# Changing a minibinder against molybdopterin synthase

The target is the catalytic subunit of molybdopterin synthase from a Leptospiraceae bacterium.

Target sequence: MKPFETAVKNPTIYARISDQALDSGELDRFCADDDRSGGQVLFRGVVRGSADGRAVARLEYEVHEAIAVNTMRTILQEVAASSALHFAGAIHRGGVVLPGQPAVLVLTAARHRRAAYQANEAIIHRIKHEAPIWKKEVFVDGTHRWGHNCEH

Starting binder: GLKEMIKKIYKLLDEMEKEGKDPKMIKFLRKQLREAEEMAKDASDDEKENLGIMLKNIYKYLKQ

In silico complex, binder last:
């Protein structure tokens, strides 16, 4: 008789674009009773108050929900499969985000912490480089520019 | 590069419009392509690379 549970089947995938303030509880609920995952990692990408020495008034994210969610789900599914995740989820803001507020949350859950950490880093990296989510930085002096989408 | 990908996406959007498909998405994406063309004029190498990847994923979505 083959081993009963030696691989992860059908990991739970969750992807959303939100015009509202992000709440990690939206992701945490998927892992609330999960006694299989010894490693759960939450990444919170927060808007900083300055960019290149200039005071940031706000970020404006321009995104088409269906296209962005499709890309995010593909990323989550691929990383979840390669890292044997039980859960992979991400929520990204659309619209106006103020300094100090989260723009993105990524939660990964895996049997052990190493896989959850490595997967989490891979997911956020790919979202920032691959998802069609455009960021405009609006400065306190009223000027604006495209912000860097990848981490610095 | 970026100019060729942008042309491919415009062409797909034109074809979709002639078929009467998803006018709101087409309007949004044409706006985004105009902004991408403006960004490309002064974009850093990293910004150009990220823009190219994002445009490629839009193209893949439209082709599916």
């Amino acid at each position: 008789m083959k081993p009963f549970e030696t691989a992860v089947k059908n990991p739970t995938i969750y992807a959303r674009i939100s015009d509202q303030a992000l709440d990690s509880g939206e992701l945490d609920r998927f892992c609330a009773d999960d006694d299989r995952s010894g490693g759960q990692v939450l990444f919170r990408g927060v808007v900083r108050g300055s960019a290149d020495g200039r005071a940031v008034a706000r970020l404006e994210y321009e995104v088409h929900e269906a296209i962005a969610v499709n890309t995010m789900r593909t990323i989550l599914q691929e990383v979840a499969a390669s890292s044997a995740l039980h859960f992979a989820g991400a929520i990204h803001r659309g619209g106006v985000v103020l300094p100090g507020q989260p723009a993105v949350l990524v939660l990964t859950a895996a049997r052990h912490r190493r896989a959850a950490y490595q997967a989490n880093e891979a997911i956020i990296h790919r979202i920032k480089h691959e998802a069609p989510i455009w960021k405009k930085e609006v400065f306190v002096d009223g000027t604006h520019r495209w912000g860097h989408n990848c981490e610095h | 590069g970026l100019k060729e990908m942008i042309k491919k996406i415009y062409k797909l959007l034109d074809e979709m419009e002639k078929e009467g498909k998803d006018p709101k998405m087409i309007k949004f994406l044409r706006k985004q392509l105009r902004e991408a063309e403006e960004m490309a004029k002064d974009a850093s190498d990293d910004e150009k690379e990220n823009l190219g990847i994002m445009l490629k994923n839009i193209y893949k979505y439209l082709k599916q």

Every structure and every shift in binding here comes from computation, not measurement.

## 1. E35->R

The binder's E35, in its second helix, rests against the target's W146, close to the like-charged E62. Which way does predicted binding move with E35->R?

Upward, so this becomes the working design. Arginine keeps the W146 contact and forms a salt bridge with E62. Replacing a repulsion with an attraction is the likely reason.

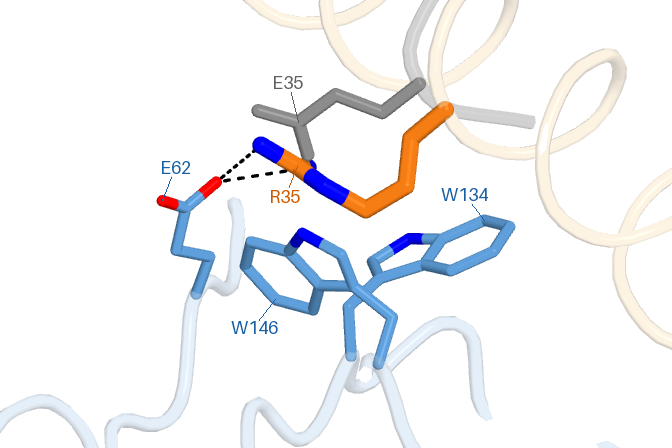
E35->R beside the target's E62, W134 and W146, with the old side chain gray, the new one orange and target residues blue. Throughout, dashed lines are the polar contacts of just the one model drawn; the text goes by what most predictions agree on, which may be fewer bonds.

## 2. L29->Y/N57->D

The binder's L29, in helix 2, touches the target's I67, while N57, in helix 3, hydrogen-bonds to the backbone of the target's E130. Would L29->Y/N57->D be worth keeping?

No, predicted binding declines sharply. The variant cannot be placed reliably on the target, so its contacts are unknown. Tyrosine may be too bulky, or aspartate may be repelled by E130, but this step cannot separate the two.

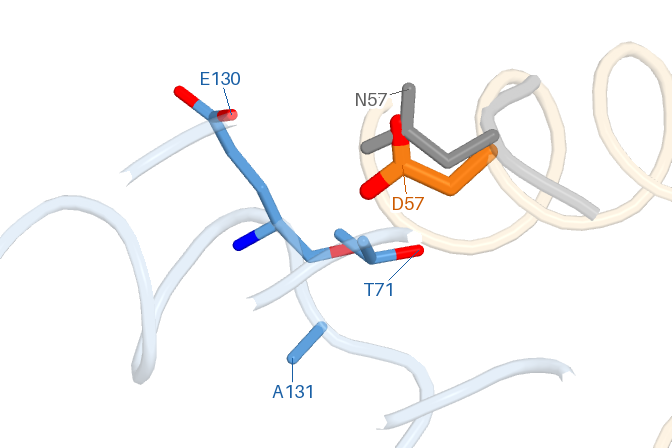
N57->D near the target's T71, E130 and A131, with the variant laid onto the earlier design's pose.

## 3. Q32->K

The binder's Q32 lies against the target's W134 and hydrogen-bonds to both it and E62. Suppose Q32->K were present. Would the binder become poorer?

No, it is predicted to be about as good, and Q32 stays. Lysine touches both residues and forms a salt bridge with E62, while the binder's A36 and M39 lose contact with W134. The gains and losses may simply cancel.

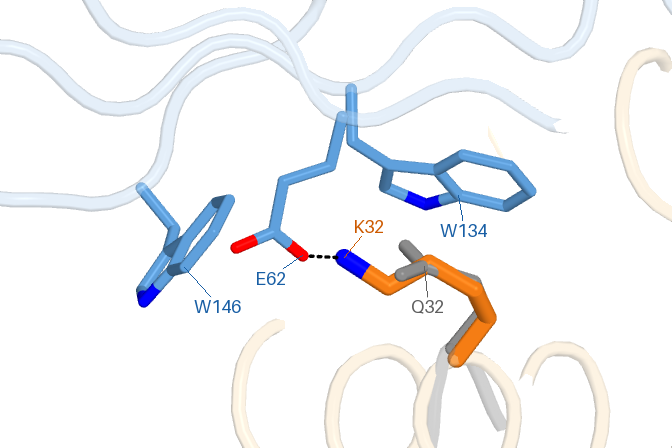
Q32->K with the target's E62, W134 and W146.

## 4. Y61->T

Near the end of helix 3, the binder's Y61 leans on the target's I67 and N70. Is the Y61->T version a better binder than the working design?

No, it is predicted to be poorer, and tyrosine remains. Threonine hydrogen-bonds to N70 but no longer reaches I67. The new bond probably cannot repay the loss of a broad ring covering a hydrophobic side chain.

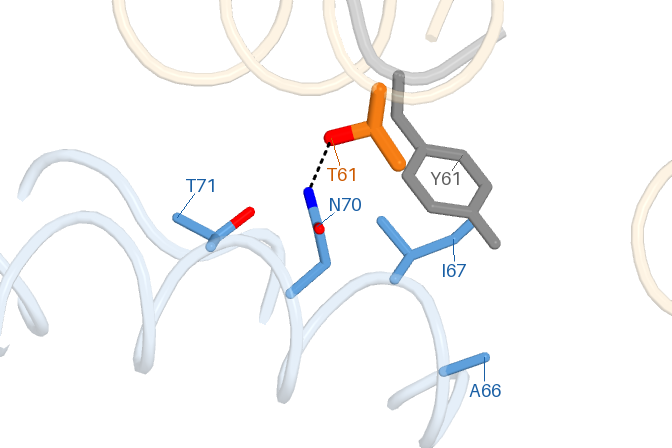
Y61->T with the target's A66, I67, N70 and T71.

## 5. M54->Q

The binder's M54, midway along helix 3, sits against the target's P132 and W134. Someone claims that M54->Q makes a better binder. Do we agree?

We do: predicted binding improves, and the change is carried forward. Glutamine lies along the target's loop from H129 to P132, hydrogen-bonding to the H129 backbone and to W134. The binder's L55 also meets W134, although Q32 loses its hydrogen bond there. An amide with roughly methionine's reach seems to suit this spot because it can satisfy the target's polar groups.

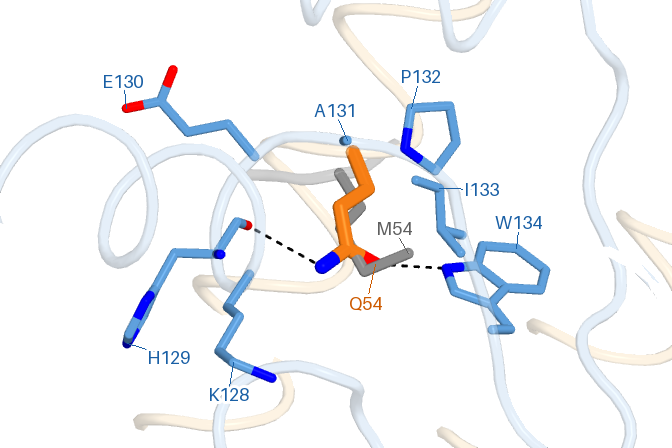
M54->Q beside the target's stretch from K128 to W134.

## 6. Q32->W

The binder's Q32 now simply rests on the target's W134. Does Q32->W bind more tightly or more loosely than the working design?

More loosely, by prediction, so it is dropped. Tryptophan touches P132 as well as W134, but the binder's A36, M39 and E47 lose their contacts with W134, W146 and H148, respectively. The large ring may wedge the surfaces apart where a slender side chain fits.

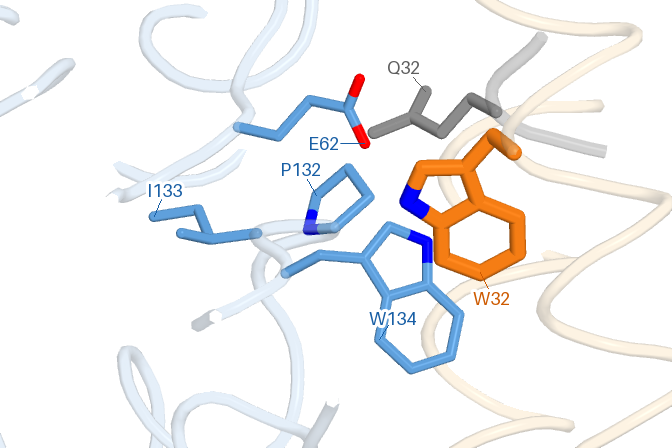
Q32->W with the target's E62, P132, I133 and W134.

## 7. I58->V

The binder's I58, in helix 3, contacts the target's I67 and P132. Which direction does binding take with I58->V?

The prediction moves upward, and valine joins the working design. It keeps both contacts despite being a carbon smaller. Elsewhere in the binder, F28 reaches W134, Q32 hydrogen-bonds to E62, and Q54 bonds to the A131 backbone. Meanwhile A36 and M39 let go of W134, and N50 of H129. The smaller side chain perhaps lets the helices settle into a better fit.

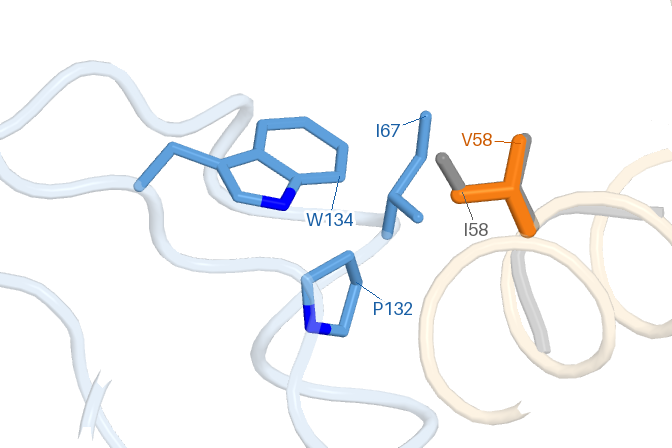
I58->V with the target's I67, P132 and W134.

## 8. I53->N

The binder's I53, also in helix 3, lies against the target's E130. If we adopted I53->N, would it be worth keeping?

Not especially; predicted binding hardly changes, and I53 stays. Asparagine only grazes H129 and E130, while the binder's N50 regains contact with H129. The isoleucine contact apparently contributes little.

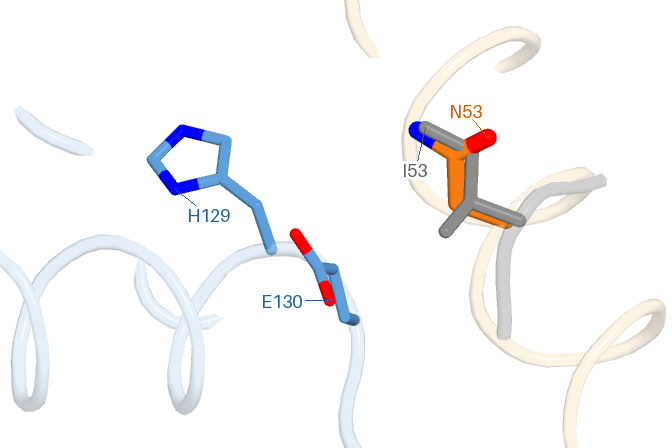
I53->N with the target's H129 and E130.

## 9. A40->G

The binder's A40, in helix 2, makes no lasting contact with the target. Suppose we had A40->G. Would binding suffer?

No, it is predicted to stay about level, and the change is not adopted. Glycine makes no lasting contact either. It generally favors helices less than alanine does, but no cost is evident here.

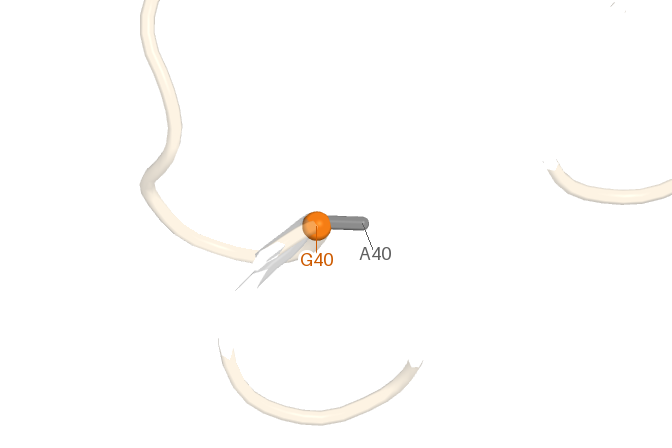
A40->G, with no target residue close enough to be drawn.

## 10. L29->F/N57->S

The binder's L29 still touches the target's I67, and N57 now contacts T71 besides bonding to the E130 backbone. Is L29->F/N57->S better than the working design?

No, it is predicted to be far poorer, and both changes are discarded. Serine keeps the backbone bond but loses T71. Phenylalanine touches H64 and I67, while the binder's M25 comes away from I67. Crowding at 29, lost reach at 57, or both could be responsible.

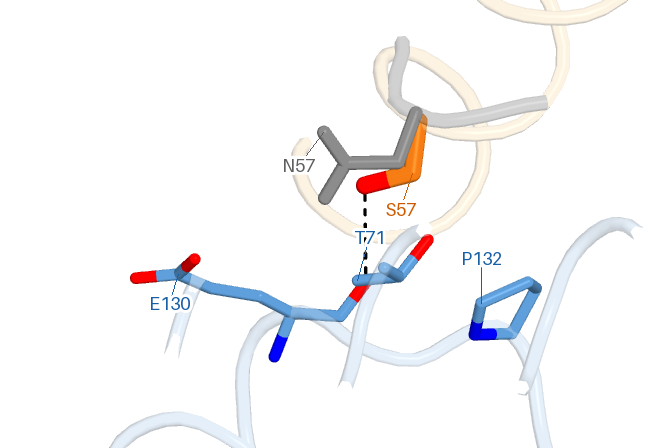
N57->S with the target's T71, E130 and P132.

## 11. N50->Q/L55->F

In helix 3, the binder's N50 just brushes the target's H129, and L55 rests on W134. The claim is that N50->Q/L55->F binds better. Agree or disagree?

Agree, as far as prediction goes, and both changes are carried forward. The longer glutamine hydrogen-bonds to the K128 backbone and touches H129 and H148. Phenylalanine keeps the W134 contact, now ring against ring, while the binder's Q54 loses some contact with A131. Added reach and aromatic packing are both plausible benefits, but neither change can take the credit alone.

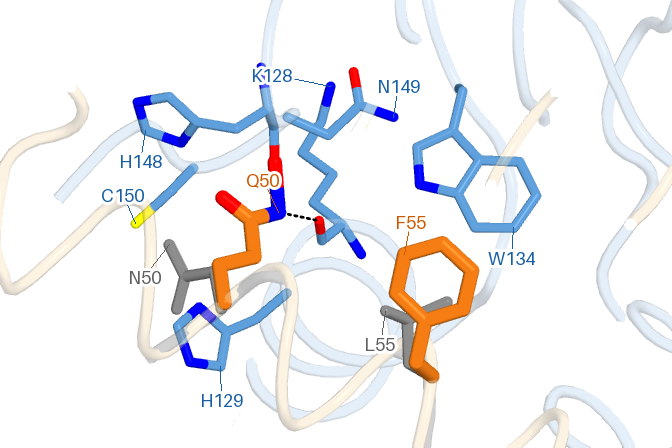
N50->Q/L55->F with the target's K128, H129, W134 and H148.

## 12. Q64->I

The binder's C-terminal residue, Q64, hydrogen-bonds to the target's N70. Does Q64->I tighten or loosen binding?

Neither, in the prediction, so Q64 remains. Isoleucine makes only glancing contact with N70, and the binder's E47 loses touch with H148. A hydrogen bond at an exposed chain end is probably worth little, since water competes for it.

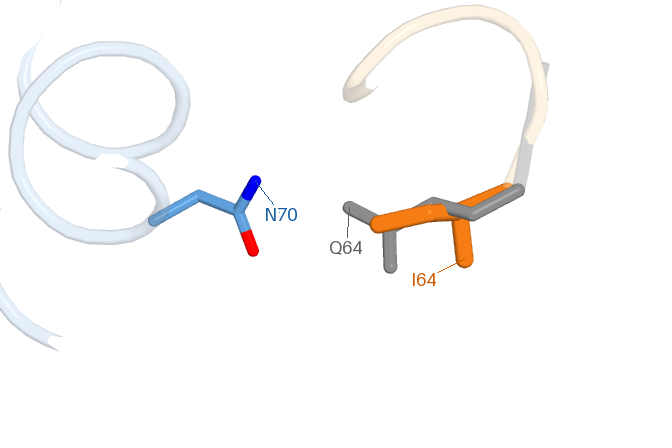
Q64->I with the target's N70.

## 13. Q50->R

The binder's Q50 bonds to the target's K128 backbone and touches H129 and H148. Where does predicted binding go with Q50->R?

Nowhere; it stays flat, and glutamine is retained. Arginine preserves the backbone bond and the H129 contact but gives up H148. Either long polar side chain seems able to serve here.

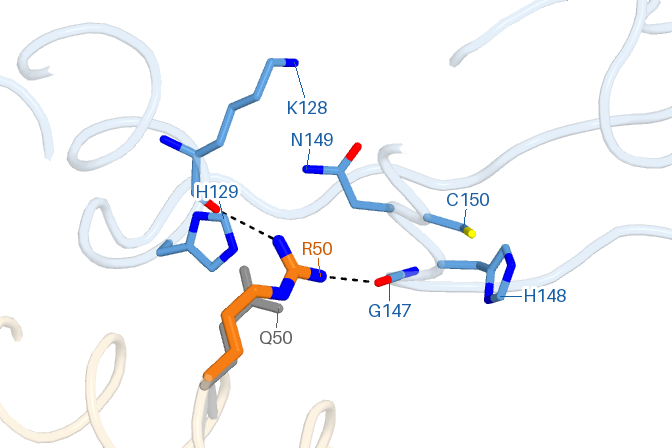
Q50->R with the target's K128, H129, H148 and N149.

## 14. K11->A/I53->N

The binder's K11, in helix 1, has no stable contact with the target, while I53 touches E130. Would K11->A/I53->N earn a place in the design?

Not really; predicted binding is much the same, and neither change is kept. Alanine also stays clear of the target, and asparagine touches E130. The binder's R35 recovers its salt bridge with E62, which evidently comes and goes between models. As in step 8, position 53 appears tolerant.

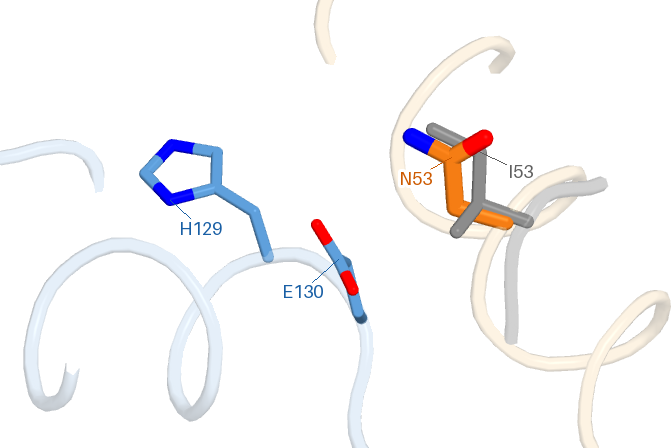
I53->N with the target's H129 and E130.

## 15. L29->F

The binder's L29 sits against the target's I67. Suppose L29->F were the only change. Would the binder be poorer?

Yes, far poorer by prediction, so leucine stays. Phenylalanine touches H64, I67 and W134, and the binder's Q50 and V58 gain contacts with N149 and I67. Yet M25 again loses I67. The ring probably disturbs a close fit, and touching more residues does not compensate. This change could suffice to explain step 10, and it casts suspicion on the tyrosine in step 2.

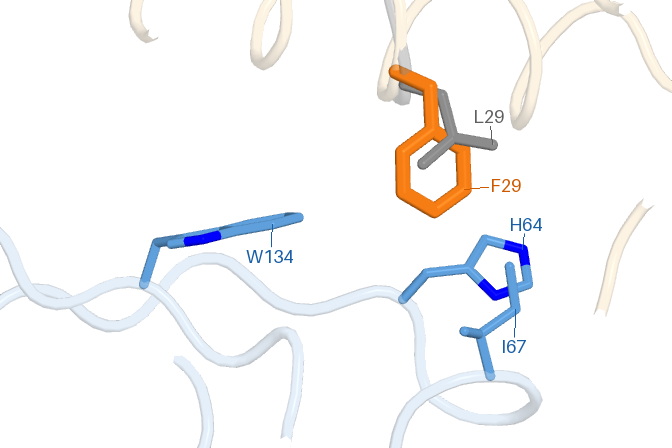
L29->F with the target's H64, I67 and W134.

## 16. K31->E

The binder's K31, in helix 2, forms a salt bridge with the target's E62. Is K31->E better or poorer than the working design?

The two are predicted to be on par, and K31 is kept. Glutamate has no persistent target contact, and the binder's Q32 also loses its hydrogen bond to E62. The contacts do not explain why this costs so little, though the glutamate may be free to turn toward solvent.

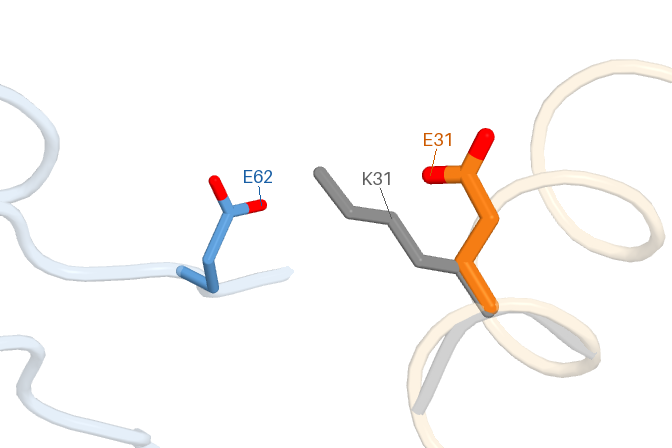
K31->E with the target's E62.

## 17. Q64->M

We return to the binder's Q64 and its hydrogen bond with the target's N70. Would you agree that Q64->M makes a better binder?

The prediction disagrees: it is about equal, and the working design stands. Methionine lies against N70 without the hydrogen bond. Together with step 12, this suggests that the chain end has little influence.

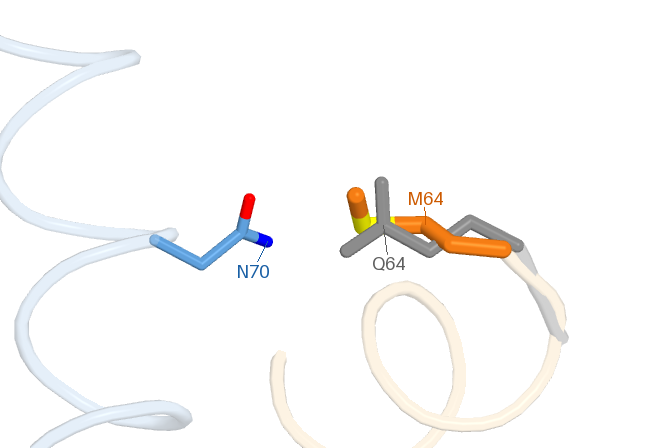
Q64->M with the target's N70.

## 18. Q54->V

The binder's Q54 touches the target's P132 and W134 and hydrogen-bonds to W134 and the A131 backbone. Does Q54->V hold the target more tightly or more loosely?

Much more loosely, the prediction says, and glutamine stays. Valine contacts E130, P132, W134 and H148, but its side chain cannot hydrogen-bond. Other contacts rearrange: the binder's Q32, R35 and Q50 gain polar partners, while K31 loses E62, R35 loses W134 and E47 loses H148. Methionine also fared worse than glutamine, so the amide probably matters, and valine's short, branched shape may add to the cost.

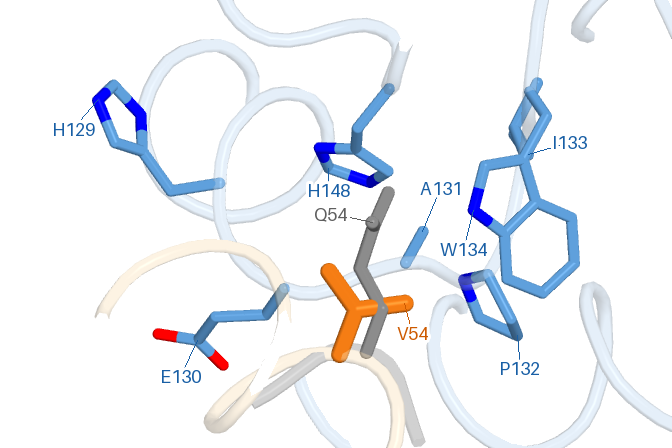
Q54->V with the target's E130, A131, P132, W134 and H148.

## What this target wants

The best design is the one reached in step 11, carrying E35->R/N50->Q/M54->Q/L55->F/I58->V. It is predicted to bind far better than the starting binder, with a confidently modelled interface.

Final binder: GLKEMIKKIYKLLDEMEKEGKDPKMIKFLRKQLRRAEEMAKDASDDEKEQLGIQFKNVYKYLKQ

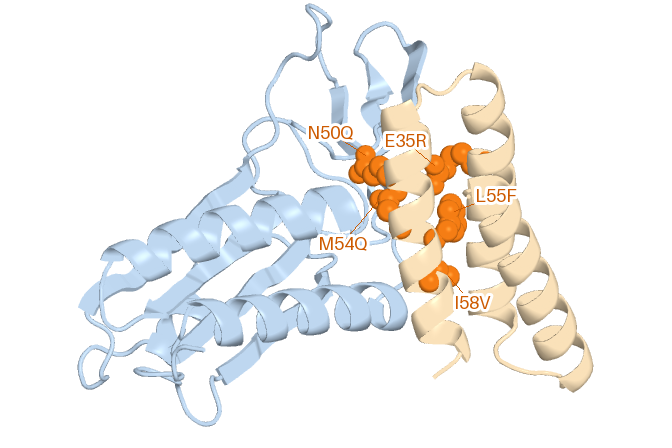
The final complex, with the target pale blue, the binder pale orange and the side chains that differ from the start as orange spheres.

The predictions favor a close hydrophobic fit around the target's I67 and P132. The binder's M25, L29 and Y61 cover I67, with F28 alongside on V63 and H64, and V58 meets P132. Position 29 favors leucine, 58 favors valine over isoleucine, and 61 favors tyrosine over threonine.

Along the target's K128 to W134, the modelled interface relies on polar side chains that reach the backbone. Glutamine at binder position 54 is the clearest preference. Glutamine or arginine serves at 50, and N57 supplies a further bond, though it was never changed alone. The target's W134 is surrounded by the binder's F28, Q32, R35, Q54 and F55, with phenylalanine at 55 supported only in combination with Q50.

Near the target's E62 and W146, the predictions favor arginine over glutamate at binder position 35, even though the final model lacks its salt bridge, and a slender glutamine or lysine at 32. Positions 11, 31, 40, 53 and 64 tolerate the changes tried. The substitutions to avoid, by these predictions, are bulky rings at 29 and 32, a short side chain at 61, and a nonpolar one at 54.